# Reading an antibody interface on a DUF6911 family protein

Our target was a DUF6911 family protein from Pectobacteriaceae, and the sequence shown may be only one domain of it.

Target sequence: MERIEGKKGTLTIDVINSNESEAECLQLRTEKGFYFMTLGGVKDGEYVVKTYRDLSQPDIEIMILGDNWPAQNITKNFDIVKLVFKEFFDTGNVETRLLN

The binder was an antibody Fv, with its heavy chain marked H: and its light chain L:. Residues were numbered sequentially along each chain.

Starting design: VH: QVQLVESGGGSVQPGRSLRLSCEASGFKFSDYNMHWVRQPPGKGLEWVSSIFSIMGFTAYADSVKGRFTISRDNARNSLYLQMNSLRLEDTAFYYCAKLLGYASRSKPGDYYWGQGTLVTVSS VL: QSVLTQPPSASGTPGQRVTISCSGSSSKIRLSDFYWYQQLPGTAPKLLIYRYDKRPSGVPDRFSGSRSGTSASLAISGLRSEDEADYYCAAPPKDFFKGAVFGTGTKVTVL

The two are predicted to dock like this:
Amino acid sequence: MERIEGKKGTLTIDVINSNESEAECLQLRTEKGFYFMTLGGVKDGEYVVKTYRDLSQPDIEIMILGDNWPAQNITKNFDIVKLVFKEFFDTGNVETRLLN
Amino acid sequence: QVQLVESGGGSVQPGRSLRLSCEASGFKFSDYNMHWVRQPPGKGLEWVSSIFSIMGFTAYADSVKGRFTISRDNARNSLYLQMNSLRLEDTAFYYCAKLLGYASRSKPGDYYWGQGTLVTVSS
Amino acid sequence: QSVLTQPPSASGTPGQRVTISCSGSSSKIRLSDFYWYQQLPGTAPKLLIYRYDKRPSGVPDRFSGSRSGTSASLAISGLRSEDEADYYCAAPPKDFFKGAVFGTGTKVTVL
Repeated sequence: MERIEGKKGTLTIDVINSNESEAECLQLRTEKGFYFMTLGGVKDGEYVVKTYRDLSQPDIEIMILGDNWPAQNITKNFDIVKLVFKEFFDTGNVETRLLN
Repeated sequence: QVQLVESGGGSVQPGRSLRLSCEASGFKFSDYNMHWVRQPPGKGLEWVSSIFSIMGFTAYADSVKGRFTISRDNARNSLYLQMNSLRLEDTAFYYCAKLLGYASRSKPGDYYWGQGTLVTVSS
Repeated sequence: QSVLTQPPSASGTPGQRVTISCSGSSSKIRLSDFYWYQQLPGTAPKLLIYRYDKRPSGVPDRFSGSRSGTSASLAISGLRSEDEADYYCAAPPKDFFKGAVFGTGTKVTVL
């Protein structure tokens, strides 16, 4: 959503399967134009988290909302954020090439 | 069978350090998130820290951030909690746990707890 | 830290039914699962109920769970002296990087 571009906070979207008591959840943490996205779910009975990854970034940490996160898991490109959230909203999932 | 065995508890003075260990067996340790949960004597359960199987992400309760460090050694099937700058309020039984949080689809046995190890912080 | 609210105690005589409520804010927890632990004195917690109303193998059917909105209930029918224990509800947190949210605990006494 364009309203969150350049802002500070957390956005969460949940999908709850009626027959399995499972939730899949896409979260965004953002501050100062840094965007950290996670997709949480259950695979084969195990809780798993998928993230954005860009291994071309330096091996440093960036503070977002009081916690430090690897720069390789953070994007400054809000267009990627919009693409990920639209796909999750429309389909309930995100392609592995975007979050992995 | 899944087993989780904690060790390293004891009595220490405030400001000192302890390192807790948890030895795991009966499952592929490297595939699972692992957790520490504590319980002050006569009180309720409180989540302390988690370490994720993916990317090694860690998380901490606010009450322990900056003082406690969770780590794992997948080759040894071991989970650790380094507890620095211990305070009176850190006195508790500390439990190692598997699959704390989201429910398993079909396997209730995926919720395993160790027996606990007692940490006492007193002057 | 987030918490699920339970009554501090409940009691009954052998053979009676005891119910324990568990409620919390939906802004802090996920409604995908509520689960219940039994903790006998001096022991680690033991799973009684998962996914609101499922019993693991080996848990007697006199233990049952239910949900209503953002709340969960544990019922113990046919109360026995060995059911005297502390009972905790739990739920997953909304934030992936926080841990399980536990109930305040209920001490069940068999009179």

The site was mostly strand, edged by loops. Greasy and aromatic target residues (Tyr47, Val49, Phe36, Trp69) sat among acidic ones (Asp14, Glu24, Glu46, Asp67), with the basic Arg29 nearby. In the starting design, L:Phe96 and L:Phe97 lay over the greasy part, heavy-chain loops ran along Glu46 to Thr51, and charged pairs sat around the rim.

Structures and outcomes alike were computed, not measured; they are what a prediction model expects, and real binding may differ.

## H:R105V

The first candidate replaced H:Arg105, in CDR-H3, which made only light contact with the target's Glu20, Val42 and Gly45. Computationally, it bound unfavorably compared with the best design so far, which stayed unchanged. The new valine could not be placed with confidence. One plausible reason is that valine gave up a positive charge near an acidic residue.

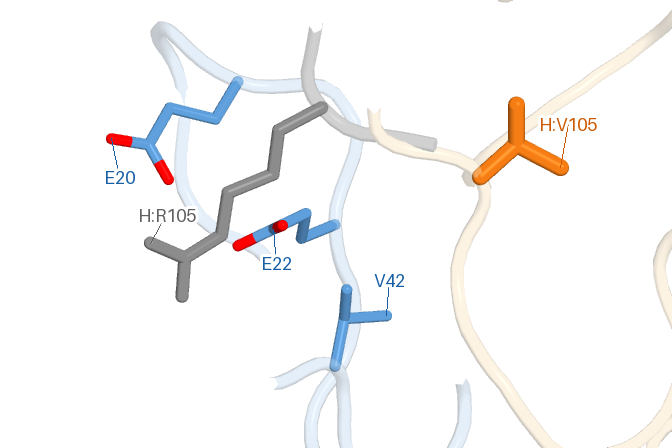
H:R105V, with the old side chain in gray, the new one in orange and target residues Glu20, Glu22 and Val42 in blue. These views use one predicted model apiece and draw its polar contacts as dashes; the description keeps to bonds found in a majority of the models.

## H:L99D, L:K94R and L:F96P

Three swaps came together here. H:Leu99 brushed the target's Gly45 and Glu46, L:Lys94 gave a backbone hydrogen bond to Gln27, and L:Phe96 packed broadly, from Cys25 and Gln27 across to Tyr47. Against the best design so far, this set was predicted to underperform, so it was dropped. None of the new side chains had a reliable position. Losing the Phe96 ring may have hurt, but the swaps can't be separated.

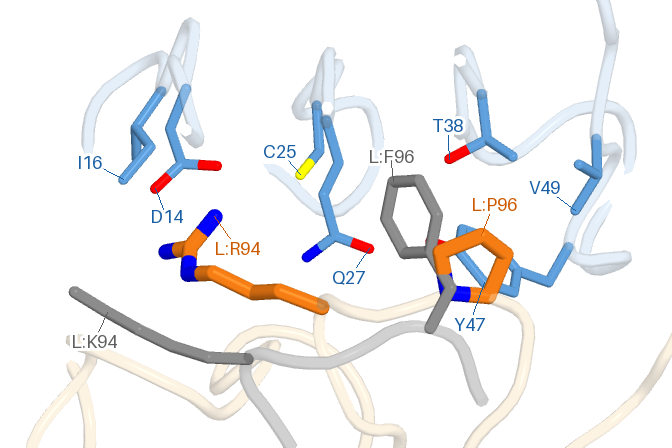
L:F96P and L:K94R, near target residues Asp14, Cys25, Gln27, Thr38, Tyr47 and Val49.

## H:F52G

H:Phe52, in CDR-H2, packed on the target's Tyr47 and Val49. This candidate cut it back to glycine. Relative to the best design so far, the swap was predicted to make the interaction weaker, and it was not kept. Glycine's placement was uncertain, but it has no side chain with which to cover those two residues, which probably explains the loss.

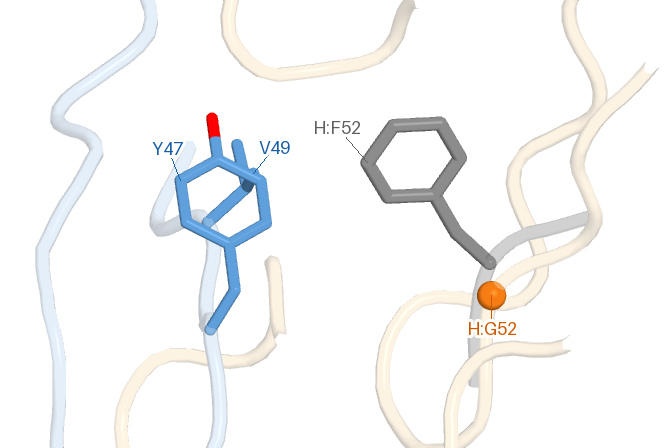
H:F52G, laid onto the earlier design's pose beside target residues Tyr47 and Val49.

## H:N33V, H:I54V and L:F96S

Next came another triple. H:Asn33 made a backbone hydrogen bond to the target's Glu46, H:Ile54 lightly touched Val49 and Arg53, and L:Phe96 held its broad greasy contact. For this candidate, the predicted binding affinity declined, and the best design so far stood. The new contacts could not be read reliably. Serine is small and polar where the phenylalanine ring had been, a likely handicap, though the blame may be shared.

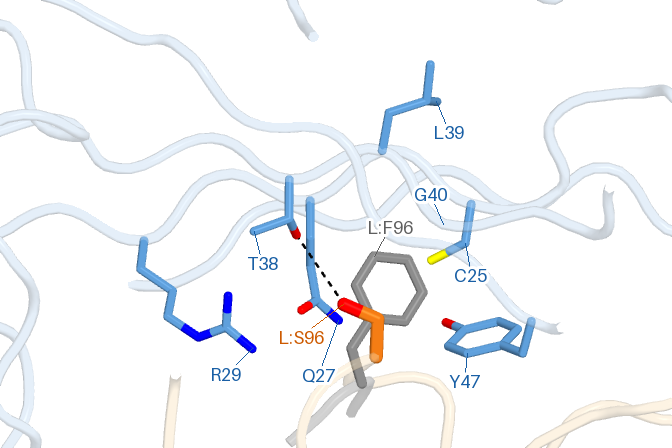
L:F96S, near target residues Cys25, Gln27, Arg29, Thr38 and Tyr47.

## H:Y32G

H:Tyr32, in CDR-H1, packed on the target's Glu46, and this swap removed its side chain. The candidate was predicted to bind about equally, so the best design so far kept its tyrosine. Glycine made no lasting contact, and H:Phe52 also lost its packing on Tyr47. The tyrosine ring was apparently contributing little overall.

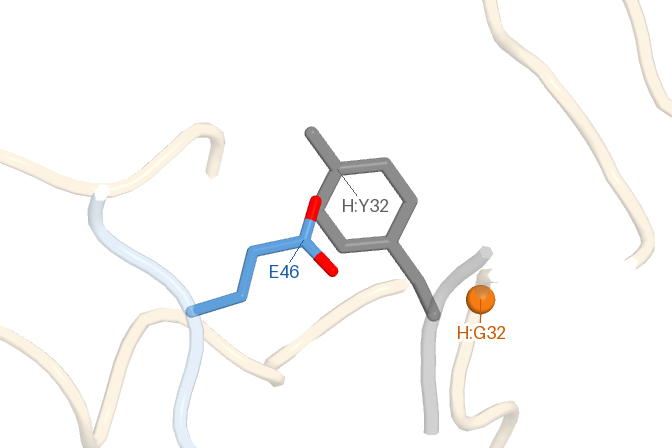
H:Y32G, beside the target's Glu46.

## H:F52K, H:Y102R and L:D33E

H:Phe52 packed on the target's Tyr47 and Val49, H:Tyr102 packed on Tyr47, and L:Asp33 had no steady contact. With all three swaps in the best design so far, predicted binding declined, and none was carried forward. The new side chains were not confidently placed. Two aromatic residues had become charged ones over a largely greasy patch, a plausible cause, but not an isolated one.

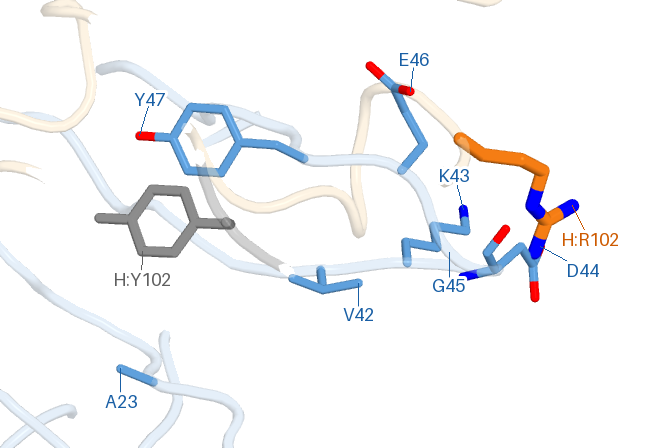
H:Y102R, laid onto the earlier design's pose near target residues Val42, Asp44, Glu46 and Tyr47.

## H:S53A, H:Y102R and L:F96P

This candidate again swapped H:Tyr102 and L:Phe96, both of which packed on the target's Tyr47, and added H:Ser53, which only grazed Glu46. Computationally, it too bound unfavorably compared with the best design so far, and was set aside. Again the new contacts were unclear. Less aromatic cover over Tyr47 is a reasonable suspicion, shared among the swaps.

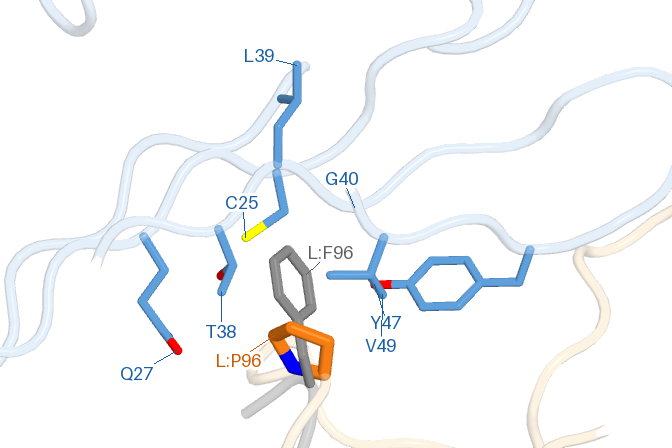
L:F96P, near target residues Cys25, Gln27, Thr38, Tyr47 and Val49.

## H:R105W

Back to H:Arg105 and its light touch on the target's Glu20, Val42 and Gly45, this time with a large aromatic replacement. The candidate was predicted to underperform the best design so far, which remained in place. Tryptophan had no dependable position. Like valine before it, it lacks arginine's positive charge, so charge may matter more than bulk here.

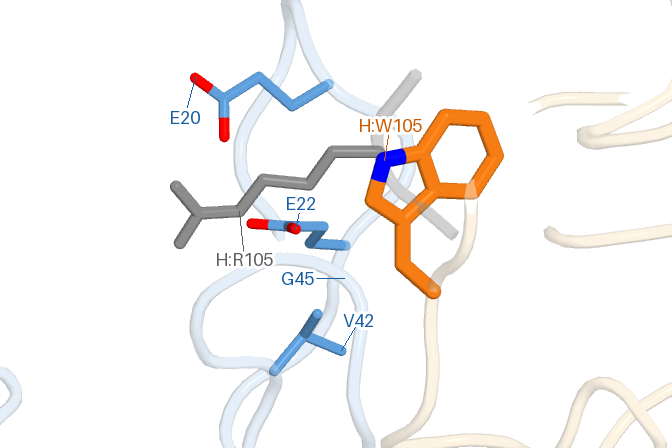
H:R105W, laid onto the earlier design's pose near target residues Glu20, Glu22, Val42 and Gly45.

## H:Y32K

H:Tyr32 came round again, still packed on the target's Glu46, and now became lysine. Relative to the best design so far, the swap was predicted to make the interaction stronger, and it was carried forward. Lysine still packed on Glu46, H:Lys98 gained a salt bridge with the same residue, and H:Lys65 reached the backbone of Gly66. A positive charge beside an acidic residue is the likely benefit.

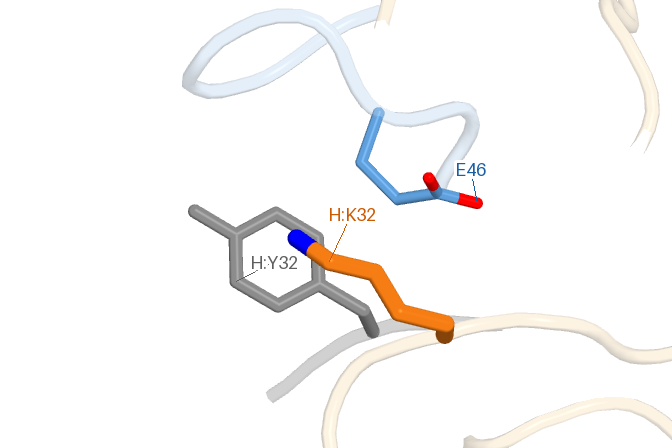
H:Y32K, beside the target's Glu46.

## H:I54S

In the updated design, H:Ile54 packed on the target's Val49. The swap put a small polar serine there. The predicted binding affinity improved, and serine joined lysine 32 in the best design so far. Its side chain hydrogen-bonded to Val49's backbone, and L:Phe97 now packed on Val49 too, while H:Lys65 and H:Arg105 each lost a packing contact. Serine's polarity probably suited the exposed strand backbone.

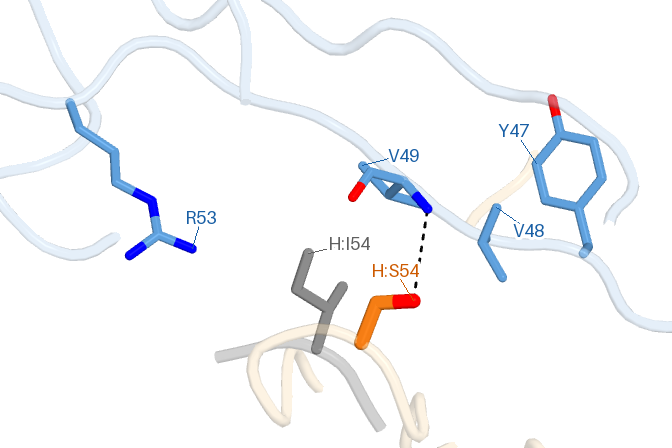
H:I54S, near target residues Tyr47, Val48, Val49 and Arg53.

## H:S106R, L:L31Y and L:K94H

H:Ser106 and L:Leu31 had no steady contact, while L:Lys94 kept its backbone hydrogen bond to the target's Gln27. Together, the three swaps were predicted to bind better, probably, and all were carried forward. H:Arg106 formed a salt bridge with Glu24, and H:Arg105 gained one with Asp14. L:His94 kept the backbone bond, and L:Tyr31 still touched nothing steadily. The added positive charge near acidic residues is the clearest candidate cause, though not an isolated one.

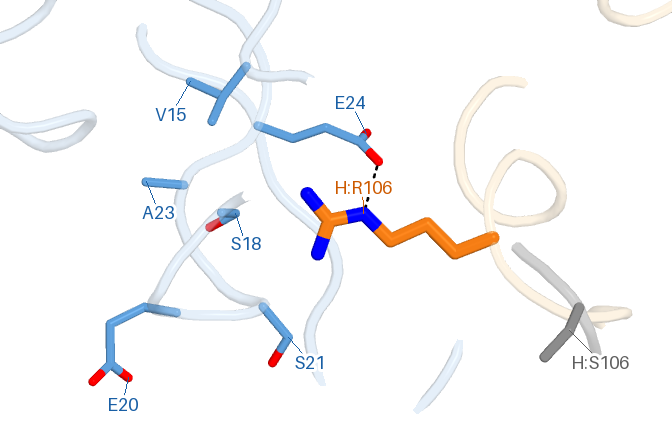
H:S106R, with the old binder laid onto the new pose near target residues Ser18, Glu20, Ser21 and Glu24.

## H:T58L, H:R106I and L:F97Y

H:Thr58 grazed the target's Trp69, H:Arg106 held its salt bridge with Glu24, and L:Phe97 packed on Phe36, Thr38, Val49 and Trp69. With these swaps introduced, predicted binding declined sharply, and the best design so far stayed. The whole pose shifted. L:Tyr97 gained a hydrogen bond to Asp67 but lost its packing on Phe36, Thr38 and Val49, and isoleucine could not replace the salt bridge. Which loss weighed most is unknown.

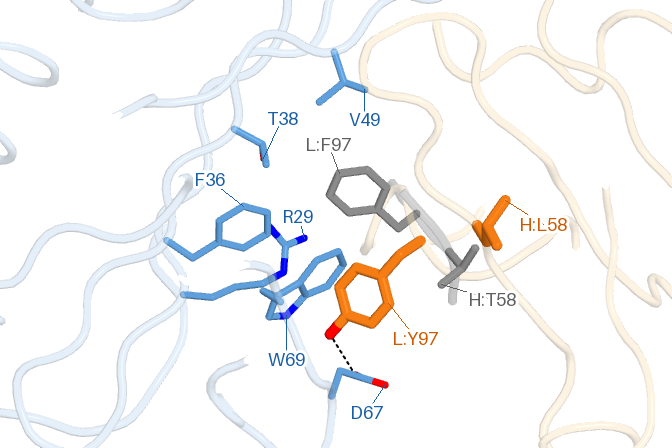
L:F97Y and H:T58L, near target residues Arg29, Phe36, Val49, Asp67 and Trp69.

## H:N33W, H:A103Y and L:D95V

By now H:Asn33 hydrogen-bonded to the target's Glu46 and to Tyr47's backbone, H:Ala103 packed on Glu46, and L:Asp95 paired with Arg29 while sitting near the like-charged Asp67. Computationally, this triple bound unfavorably compared with the best design so far, and was not kept. Tryptophan packed on Tyr47 and Val49 but lost asparagine's polar contacts, and valine lost the salt bridge. Those losses may have outweighed the added packing.

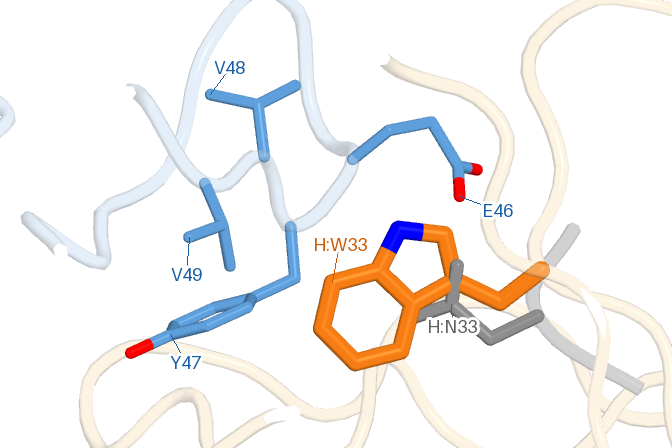
H:N33W, near target residues Glu46, Tyr47, Val48 and Val49.

## H:N33T, H:F52D and H:T58I

H:Asn33 kept its polar contacts with the target's Glu46 and Tyr47, H:Phe52 packed on Val49, and H:Thr58 grazed Trp69. This set was predicted to underperform the best design so far by a wide margin, and it was dropped. Threonine only brushed Tyr47, while aspartate and isoleucine made no steady contact. Aspartate offered charge where Val49 had met a greasy ring, one likely factor among three swaps.

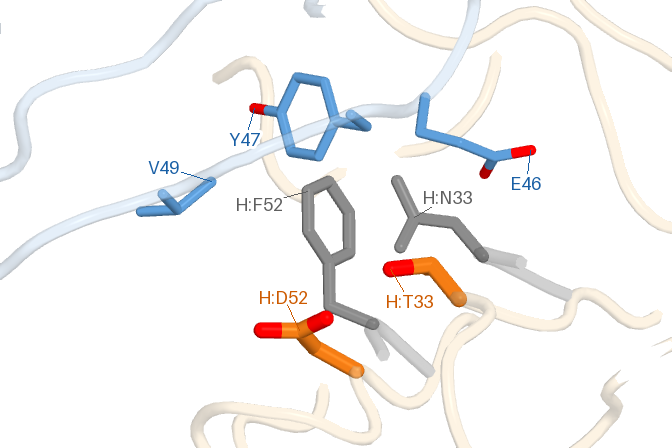
H:N33T and H:F52D, near target residues Glu46, Tyr47 and Val49.

## L:F97H

Alone this time, L:Phe97 gave up its packing on the target's Phe36, Thr38, Val49 and Trp69 for histidine. Relative to the best design so far, the interaction was predicted to be weaker, and phenylalanine stayed. Histidine hydrogen-bonded to Arg29 and Asp67 and kept Trp69, but lost the other three. A more polar ring probably suited this greasy pocket less well.

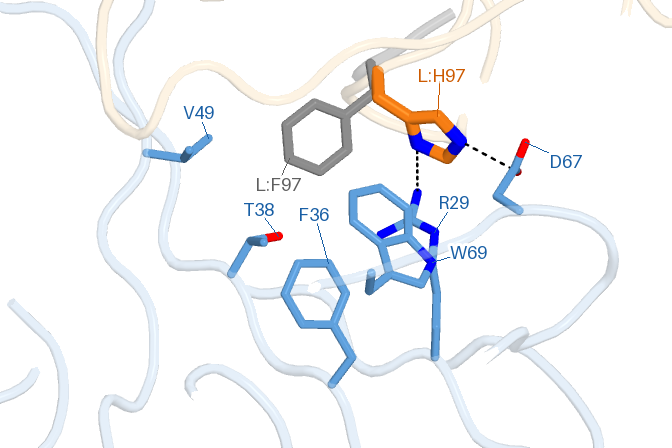
L:F97H, near target residues Arg29, Phe36, Val49, Asp67 and Trp69.

## H:F57L

H:Phe57, in CDR-H2, packed on the target's Phe36, Thr51, Trp69, Pro70 and Asn73. Leucine replaced it. The predicted binding affinity declined, and the swap was not kept. Only the contact with Pro70 remained, and H:Asn33 and H:Ala103 lost contacts with Glu46. Leucine is greasy too, but smaller and not aromatic, which probably left too little cover.

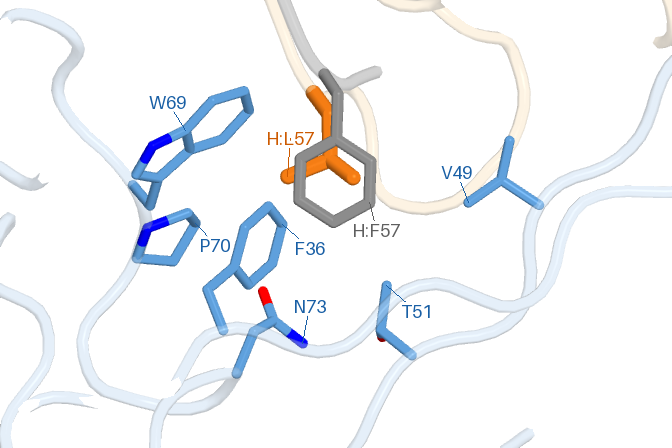
H:F57L, near target residues Phe36, Thr51, Trp69, Pro70 and Asn73.

## The best design overall

The overall best carried H:Y32K, H:I54S, H:S106R, L:L31Y and L:K94H. It was predicted to bind far better than the starting design, with moderate confidence in its interface.

Final design: VH: QVQLVESGGGSVQPGRSLRLSCEASGFKFSDKNMHWVRQPPGKGLEWVSSIFSSMGFTAYADSVKGRFTISRDNARNSLYLQMNSLRLEDTAFYYCAKLLGYASRRKPGDYYWGQGTLVTVSS VL: QSVLTQPPSASGTPGQRVTISCSGSSSKIRYSDFYWYQQLPGTAPKLLIYRYDKRPSGVPDRFSGSRSGTSASLAISGLRSEDEADYYCAAPPHDFFKGAVFGTGTKVTVL

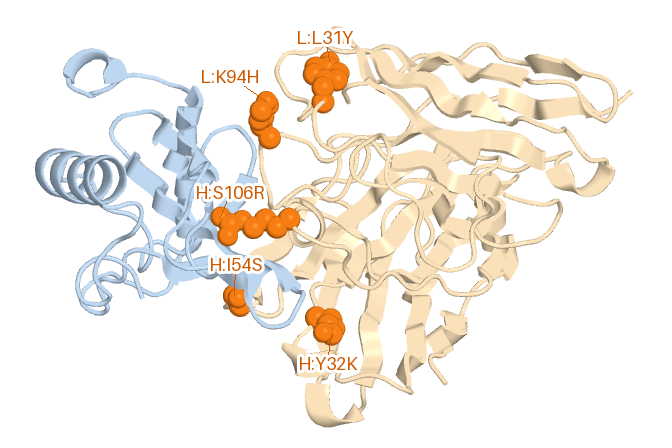
The whole final complex, with the target in pale blue, the binder in pale orange and the side chains that differ from the start as orange spheres.

## What this target wants from a binder

The predictions favor aromatic cover over the greasy patch. H:Phe52, H:Phe57 and L:Phe97 each lost ground when swapped alone, so phenylalanine is the one to keep there; even histidine or leucine was a poor stand-in. L:Phe96 and H:Tyr102 look similar, but they were only ever changed alongside other residues.

Around the rim, they favor positive charge facing the target's acids. Lysine at H:32 suited Glu46, whereas glycine merely matched tyrosine. Arginine at H:105 was better than valine or tryptophan. Arginine at H:106, opposite Glu24, is promising but was never tested alone.

Along the strand, a small polar serine at H:54 suited Val49's backbone. Asparagine at H:33 seems worth keeping for its polar contacts with Glu46 and Tyr47, and L:Asp95 for its pairing with Arg29, though both rest on combined swaps.

What to avoid, on these predictions, is trimming or charging the aromatic core, or trading rim arginines for greasy side chains. A new hydrogen bond did not make up for lost packing at L:97.